The target is phosphoribosyl-ATP pyrophosphohydrolase from Mitsuokella.

Target sequence: MWGDGMKIYTERDLPMPVLHDKHQTYDANTSVRTWFQKLQEEVVEAHEKAVYYQLAGEDDEERRAGLAEELTDIKTVCETYLHALGYDGCERAAIQRQVNEKNKRRGYLMPFTSTMSTEKGGEGR

Starting minibinder sequence: DDNPEADDKLANSAGETGLSLPENKDKLTRLFKVLKKLVHRKLDAEFDFINASMAGDSKAAGAAAAKAYITGQKITATLITMTFTIMHIIRNQQ

In silico complex, binder last:
Amino acid sequence: MWGDGMKIYTERDLPMPVLHDKHQTYDANTSVRTWFQKLQEEVVEAHEKAVYYQLAGEDDEERRAGLAEELTDIKTVCETYLHALGYDGCERAAIQRQVNEKNKRRGYLMPFTSTMSTEKGGEGR
Amino acid sequence: DDNPEADDKLANSAGETGLSLPENKDKLTRLFKVLKKLVHRKLDAEFDFINASMAGDSKAAGAAAAKAYITGQKITATLITMTFTIMHIIRNQQ
């Protein structure tokens, strides 16, 4: 299942595209305006949950879970838009693998080392 | 929603003081609802501007640009009011 020490994302690891809500259908005819309005609405909802989480304190599991759900709603809107743009599940998984490889190549998938954090004498910066 | 005057008043209420902890929490919830409406409205104006500009309708493009600008100012005011409301919640908890 694992290649080069990285998880290999397949179609079943992706959010499921949403076909409608109680107000509208989400398909190839849905406008760019609607997609970005929906995306920004979910970002505002996540922002609200993040504030409630911070105000409640970092050990509030319920508020942390609420924030995680809103962040997952953002991922779902993005996947739904990709599906509406005509990318099937295999194609969407391939895009995720490309992004993962890009970030790996840049070194962003591993923690900083003490040598990379060389500002030892720069305490207070 | 259909009370923009009340939304504007709320968005510009950073100077309000003396609210209890529950009242400030309710105000914060209402501010996030206003913010959601405003970001929707700003995107509407921005796409109206693009469409009017592509159609060569300079009057409609100008009106849409002005609406986008004014809506952006209301977003900023709402965010400032939210910051002060959060500050009041923190102080209420002390």
């Amino acid at each position: 299942m694992w290649g080069d020490g990285m998880k290999i994302y397949t179609e079943r690891d992706l959010p499921m595209p949403v076909l409608h809500d109680k107000h509208q259908t989400y398909d190839a005819n849905t406008s760019v305006r609607t997609w970005f309005q929906k995306l920004q609405e979910e970002v505002v909802e996540a922002h609200e949950k993040a504030v409630y989480y911070q105000l409640a304190g970092e050990d509030d599991e319920e508020r942390r879970a609420g924030l995680a759900e809103e962040l997952t709603d953002i991922k779902t809107v993005c996947e739904t838009y990709l599906h509406a743009l005509g990318y099937d599940g295999c194609e969407r998984a391939a895009i995720q693998r490309q992004v993962n490889e890009k970030n790996k190549r840049r070194g962003y998938l591993m923690p900083f080392t003490s040598t990379m954090s060389t500002e030892k004498g720069g305490e207070g910066r | 929603d259909d009370n923009p005057e009340a939304d504007d008043k709320l968005a510009n209420s950073a100077g309000e003081t003396g609210l209890s902890l529950p009242e400030n929490k309710d105000k914060l919830t209402r501010l996030f609802k206003v913010l959601k409406k405003l970001v929707h409205r700003k995107l509407d104006a921005e796409f109206d501007f693009i469409n009017a500009s592509m159609a060569g309708d300079s009057k409609a493009a100008g009106a849409a640009a002005a609406k986008a600008y004014i809506t952006g100012q209301k977003i900023t005011a709402t965010l400032i009011t939210m910051t002060f409301t959060i500050m009041h919640i923190i102080r209420n908890q002390q």

All structures and binding effects described here are predicted by computation, and none has been measured.

The first candidate changes binder threonine 29 to arginine and phenylalanine 32 to threonine, leaving the predicted hold on the target looser than that of the starting design. Originally, Thr29 in the binder's second helix hydrogen-bonds to target Tyr52, while Phe32 lies against target His47, Glu48 and Val51. The variant cannot be placed reliably. Loss of the broad aromatic surface is a plausible cause, although the arginine may contribute. The starting design remains the running best.

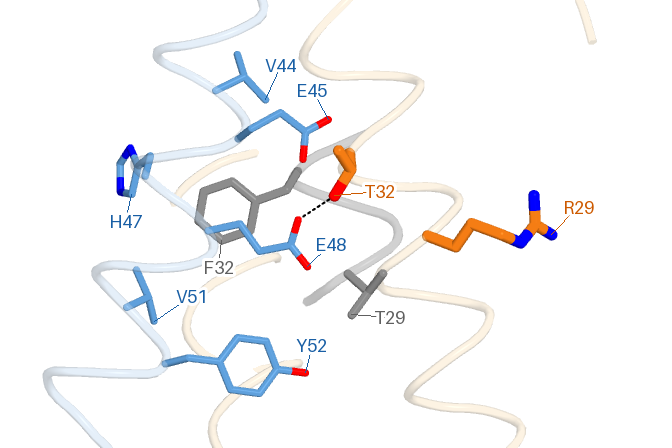
Threonine 29 to arginine and phenylalanine 32 to threonine, with old side chains gray, new ones orange, and target residues, including His47, Glu48, Val51 and Tyr52, blue. Only one of the repeated predictions is pictured each time, with dashes for its possible hydrogen bonds; only those that persist from model to model count as bonds in the text.

Changing binder aspartate 44 to alanine and phenylalanine 47 to glutamate is expected to reduce affinity. Farther along the second helix, Asp44 forms a salt bridge with target Arg33 and a hydrogen bond with target Gln37, and Phe47 covers target Val32 and Arg33. No dependable binding mode emerges for the variant, perhaps because it gives up a polar anchor and a hydrophobic cover together.

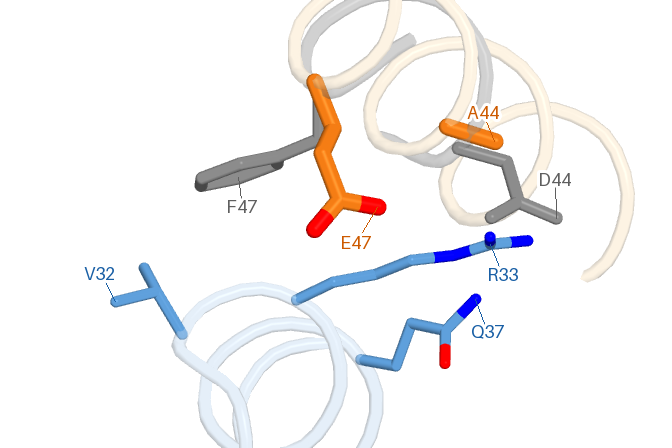
Aspartate 44 to alanine and phenylalanine 47 to glutamate, beside target Val32, Arg33 and Gln37.

Against the target, the candidate changing valine 39 to threonine is predicted to perform about as well as the running best. Binder Val39 rests on target Gln40 and Val44, which the similarly sized but more polar threonine only grazes. New backbone hydrogen bonds linking binder Lys25 and Thr29 to target Tyr52 may offset the lost packing. Valine is retained.

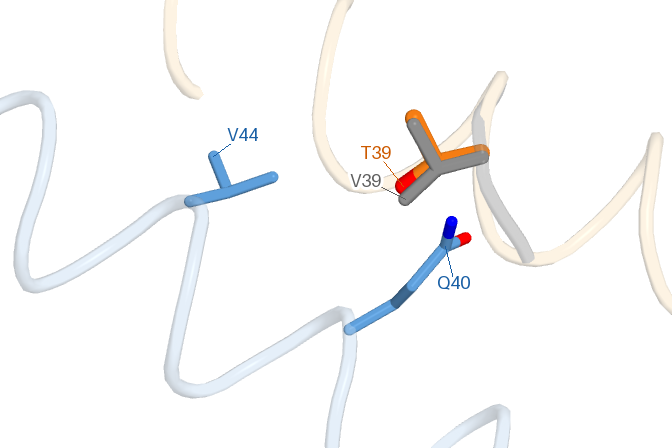
Valine 39 to threonine, opposite target Gln40 and Val44.

In the mutant combining threonine 29 to histidine with asparagine 92 to leucine, modelled binding is enhanced. Binder position 29 exchanges its hydrogen bond to target Tyr52 for one to Glu48, whose carboxylate is a good acceptor for histidine, while binder Leu28 loses its packing against Tyr52. Position 92, in the third helix, has no persistent target contact before or after. The two effects are not separated here, and both replacements enter the running best.

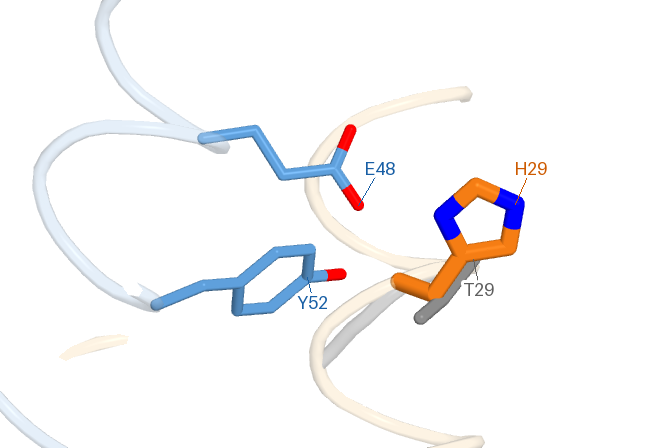
Threonine 29 to histidine, with target Glu48 and Tyr52.

The next candidate changes lysine 36 to arginine, aspartate 44 to leucine and phenylalanine 47 to valine, and its computed affinity worsens greatly. In the running best, binder Lys36 lies along target Glu41 and Val44 and forms a salt bridge with Glu45. The variant has no trustworthy pose. Arginine keeps the positive charge, whereas leucine cannot pair with target Arg33 and valine offers less surface than phenylalanine, so the damage may lie mainly around Arg33.

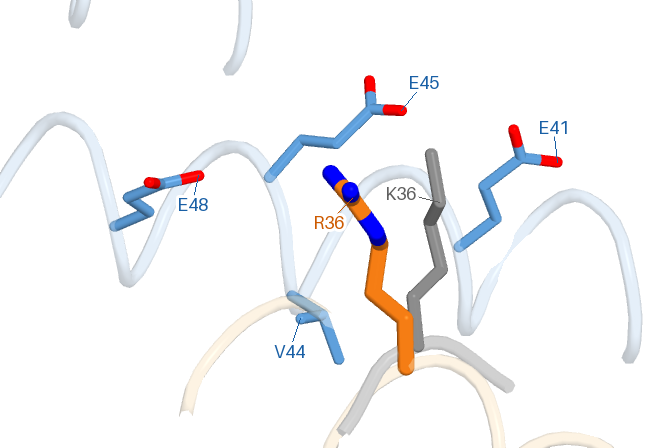
Lysine 36 to arginine, near target Glu41, Val44, Glu45 and Glu48.

Changing leucine 28 to lysine and isoleucine 86 to methionine leaves the binder's predicted hold far looser. Binder Leu28 only brushes target Val51, Tyr52 and Leu55, while Ile86 reaches target Val51 from the third helix. The new contacts are uncertain because the variant is not docked with confidence. An added charge and a more flexible side chain may both be ill suited to this largely hydrophobic patch.

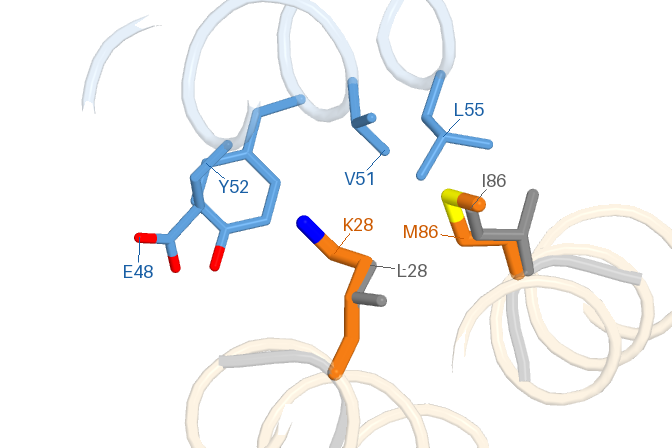
Leucine 28 to lysine and isoleucine 86 to methionine, superimposed on the earlier pose near target Val51, Tyr52 and Leu55.

Incorporating the replacement of asparagine 51 to aspartate is expected to boost affinity. Binder Asn51, in the second helix, makes only marginal contact with target Arg33, whereas Asp51 forms a salt bridge with it, joining binder Asp44 and Asp48. Because the side chain keeps nearly the same shape, the gain is most readily attributed to its negative charge. Asp51 is carried forward.

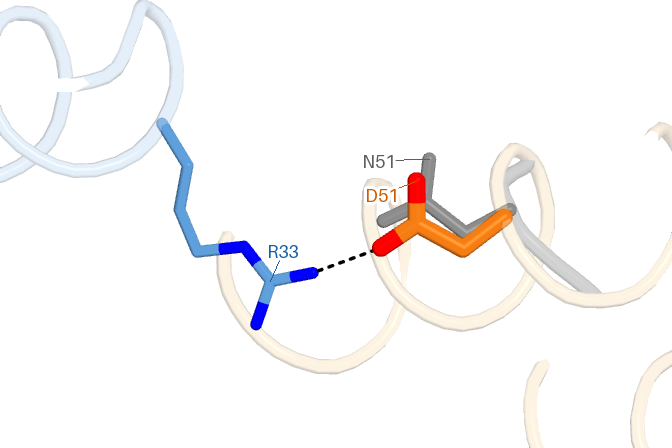
Asparagine 51 to aspartate, beside target Arg33.

The variant with lysine 36 to glycine, valine 39 to threonine and aspartate 48 to tyrosine performs far worse than the running best in prediction. It removes the binder charges that pair with target Glu45 and Arg33, and no reliable complex results. Glycine may also destabilize the helix. Since Thr39 alone is roughly neutral in the starting design, suspicion falls on the other two replacements.

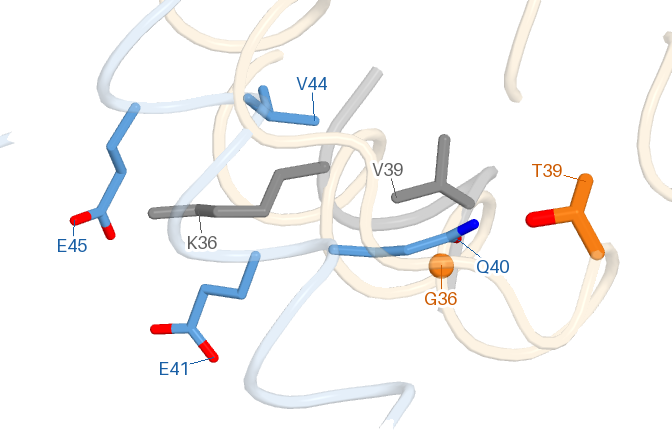
Lysine 36 to glycine and valine 39 to threonine, overlaid on the earlier pose with target Gln40, Glu41, Val44 and Glu45.

With histidine 29 to serine, valine 39 to leucine and histidine 40 to arginine, modelled binding is diminished. The short Ser29 loses the hydrogen bond to target Glu48. Leu39 gains a backbone hydrogen bond to target Gln40, but both it and binder Leu35 cease to pack against target Val44. Arg40, like the histidine before it, packs and hydrogen-bonds with target Gln37, and adds a salt bridge to Glu41. The losses appear to outweigh that new ion pair.

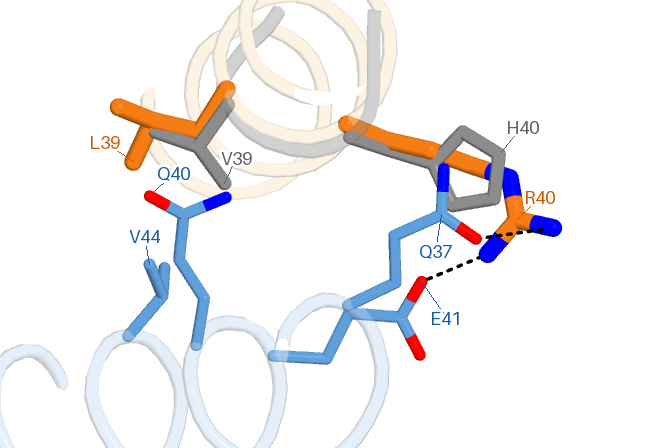
Valine 39 to leucine and histidine 40 to arginine, facing target Gln37, Gln40, Glu41 and Val44.

For glutamate 16 to aspartate, computed affinity is approximately maintained. This residue lies in a binder loop and has no lasting contact with the target in either form, so shortening it while keeping its charge presumably matters little. The running best keeps Glu16.

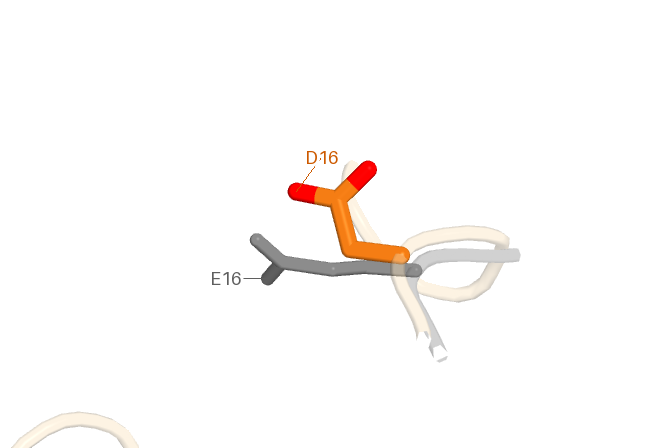
Glutamate 16 to aspartate, with no target residue near enough to be shown.

Returning histidine 29 to threonine loosens the predicted hold on the target. Binder Thr29 recovers its hydrogen bond to target Tyr52, and binder Leu28 again packs against that ring, but the bond to target Glu48 disappears. This reversal isolates position 29, since Leu92 stays in place. It suggests that histidine's bond to Glu48 is worth more than the restored Tyr52 contacts, and His29 is kept.

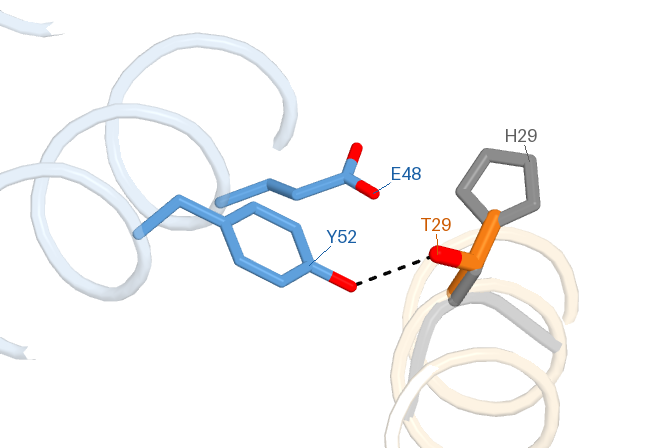
Histidine 29 to threonine, with target Glu48 and Tyr52.

Introducing histidine 40 to tryptophan, leucine 79 to glutamine and methionine 82 to isoleucine is predicted to raise affinity. Binder Trp40 preserves the backbone hydrogen bond and packing with target Gln37 and extends onto Glu41, while binder Lys36 gains packing against target Glu45. In the third helix, position 79 still has no steady target contact, and position 82 loses a faint one with target His47. The larger ring is a plausible source of the gain, but it is not tested alone. All three replacements join the running best.

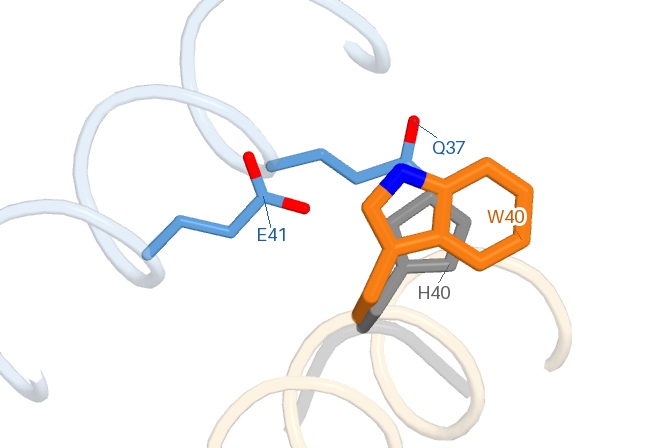
Histidine 40 to tryptophan, alongside target Gln37 and Glu41.

Against the target, the aspartate 44 to asparagine variant is computed to perform worse than the running best. Binder Asn44 hydrogen-bonds to both of the aspartate's target partners, Arg33 and Gln37, but its neutral amide cannot form the salt bridge. With shape and partners conserved, the result implies that the charge itself matters.

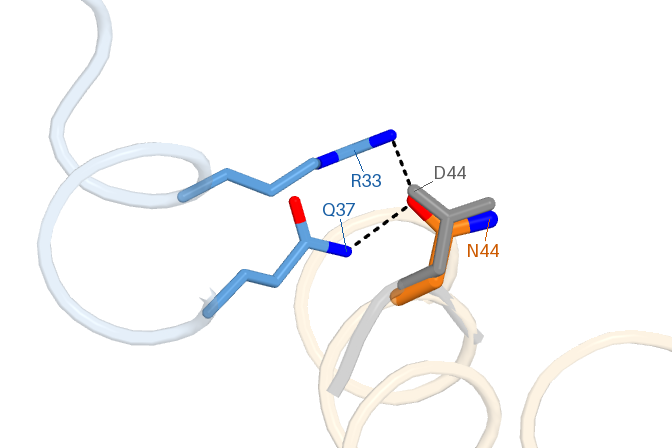
Aspartate 44 to asparagine, with target Arg33 and Gln37.

In the mutant carrying leucine 35 to phenylalanine, lysine 36 to asparagine and tryptophan 40 to leucine, predicted binding is greatly diminished. Phe35 still meets target Val44, and Asn36 still meets target Glu41 and Val44, but the salt bridge and packing with Glu45 are gone. Leu40 lies against target Gln37 and Gln40, without the backbone hydrogen bond or the Glu41 contact. Binder Val39 and Leu43 also lose packing with target Val44 and Gln40, respectively, suggesting a poorer fit along the middle of the helix.

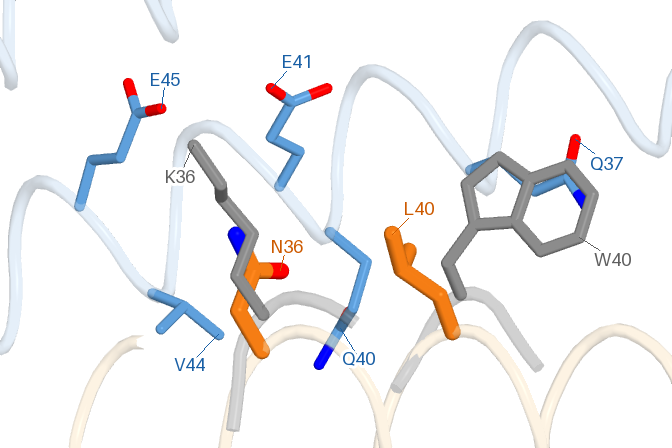
Lysine 36 to asparagine and tryptophan 40 to leucine, near target Gln37, Gln40, Glu41, Val44 and Glu45.

Another candidate pairs lysine 36 to leucine with aspartate 48 to leucine, and its expected affinity falls sharply. Leucine favors helices, but it can reproduce neither the salt bridge from binder Lys36 to target Glu45 nor that from binder Asp48 to target Arg33. The lack of a convincing bound arrangement is consistent with a need for one or both ion pairs.

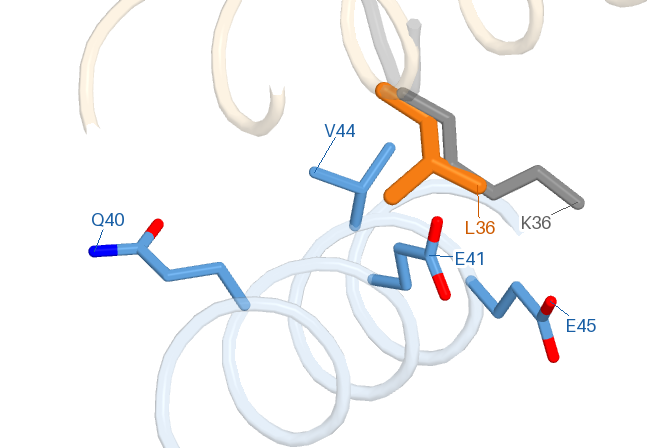
Lysine 36 to leucine, placed on the earlier pose beside target Glu41, Val44 and Glu45.

Changing aspartate 44 to tyrosine and phenylalanine 47 to glutamate leaves the modelled hold much looser. In the running best, binder Asp44 engages target Arg33 and Gln37, while Phe47 covers target Val32 and Arg33 and has a backbone hydrogen bond to the latter. The variant's placement is unresolved. As in the second candidate, a carboxylate at position 47 apparently cannot make up for losing both the aspartate and the ring.

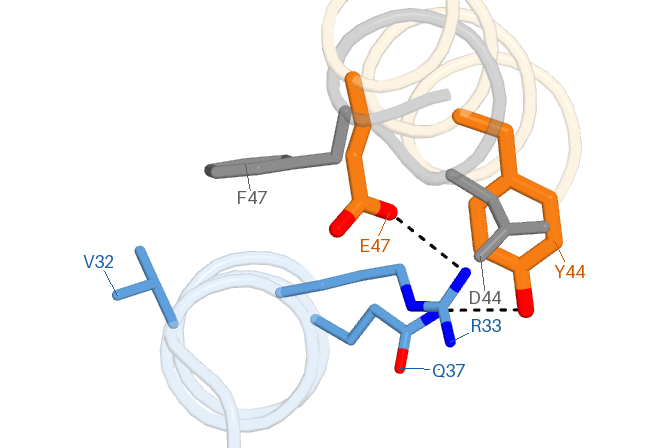
Aspartate 44 to tyrosine and phenylalanine 47 to glutamate, around target Val32, Arg33 and Gln37.

Incorporating leucine 43 to histidine, aspartate 44 to histidine and isoleucine 89 to methionine is expected to reduce affinity severely. Binder Leu43 normally sits against target Phe36, Gln37 and Gln40, and Ile89 against target Leu55; the variant yields no credible pose for comparison. Losing the charge of Asp44 probably contributes, as it does with asparagine, and a polar ring beside target Phe36 may add to the cost.

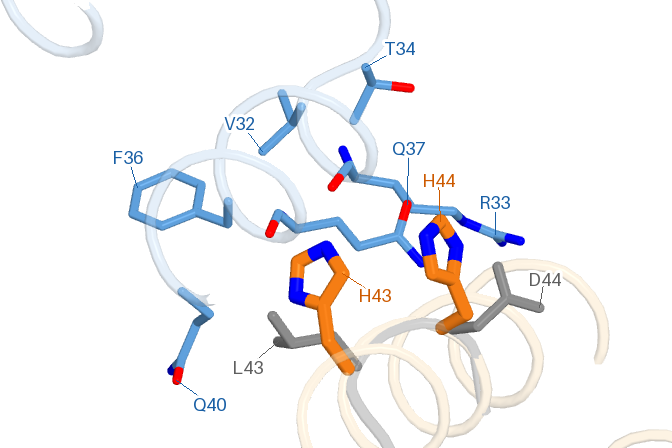
Leucine 43 to histidine and aspartate 44 to histidine, superimposed on the earlier pose near target Arg33, Phe36, Gln37 and Gln40.

The variant with leucine 35 to isoleucine, leucine 43 to arginine and phenylalanine 47 to tyrosine is predicted to perform far worse than the running best. Ile35 scarcely reaches target Val44. Arg43 stays against target Gln37 and hydrogen-bonds to Gln40, but gives up packing with target Phe36 and Gln40. Tyr47 keeps the contacts of phenylalanine, which points to lost hydrophobic packing at binder positions 35 and 43 as the likelier cause.

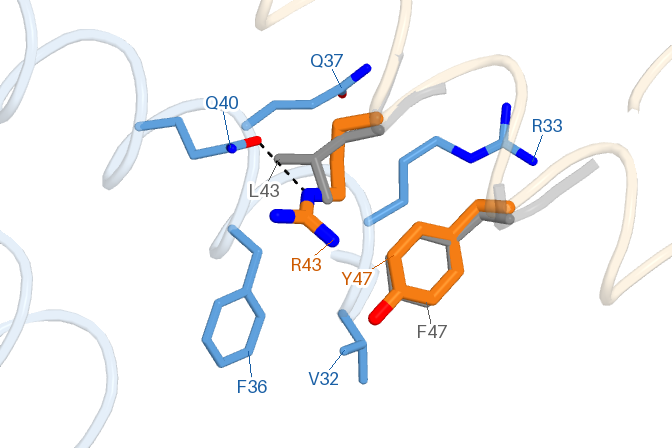
Leucine 43 to arginine and phenylalanine 47 to tyrosine, with target Val32, Arg33, Phe36, Gln37 and Gln40.

With phenylalanine 32 to tryptophan and aspartate 48 to asparagine, computed binding is strongly diminished. Binder Trp32 retains packing with target His47 and Glu48 and adds Val51, so its contacts do not explain the decline. Asn48 reduces the salt bridge with target Arg33 to a hydrogen bond. This echoes the preference for aspartate at binder positions 44 and 51, although a penalty from the bulkier tryptophan cannot be excluded.

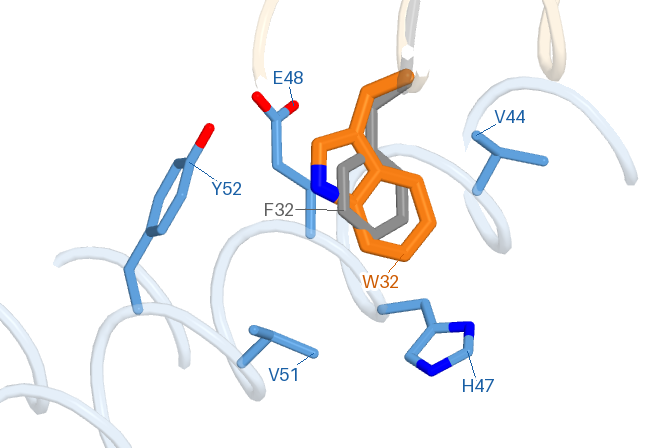
Phenylalanine 32 to tryptophan, near target His47, Glu48 and Val51.

The best design overall is the twelfth candidate, which has a confidently modelled interface and is predicted to bind far better than the starting design. It carries threonine 29 to histidine, histidine 40 to tryptophan, asparagine 51 to aspartate, leucine 79 to glutamine, methionine 82 to isoleucine and asparagine 92 to leucine.

Final binder sequence: DDNPEADDKLANSAGETGLSLPENKDKLHRLFKVLKKLVWRKLDAEFDFIDASMAGDSKAAGAAAAKAYITGQKITATQITITFTIMHIIRLQQ

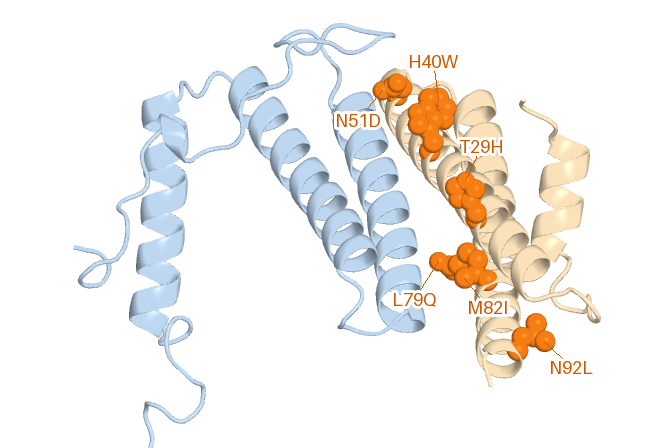
The final complex, with the target pale blue, the binder pale orange, and side chains that differ from the start as orange spheres.

The predictions favor a binder whose second helix matches the charges along the target's helical surface. The clearest preference is for negative charge around target Arg33, supplied by binder Asp44, Asp48 and Asp51; single replacements at 44 and 51 both favor aspartate over asparagine. Along the target's acidic stretch, binder Lys36 pairs with Glu45, and binder His29, preferred to threonine, hydrogen-bonds to Glu48. Every candidate that replaces Lys36 fares far worse, though none changes it alone.

Around these polar anchors, the predictions favor closely fitted hydrophobic side chains. Aliphatic binder residues Leu35 and Val39 meet target Val44, Leu43 meets target Phe36, and Ile86, Ile89 and Ile90 in the third helix cover target Val51 and Leu55. Aromatic binder residues supply broader surfaces: Phe32 against target His47 and Glu48, Trp40 against target Gln37 and Glu41, and Phe47 against target Val32 and Arg33. These packing preferences rest mostly on combined replacements and are less certain individually. On this evidence, a design should avoid neutralizing the salt bridges, placing charges at the hydrophobic positions, or surrendering established packing along the middle of the helix for an extra polar contact.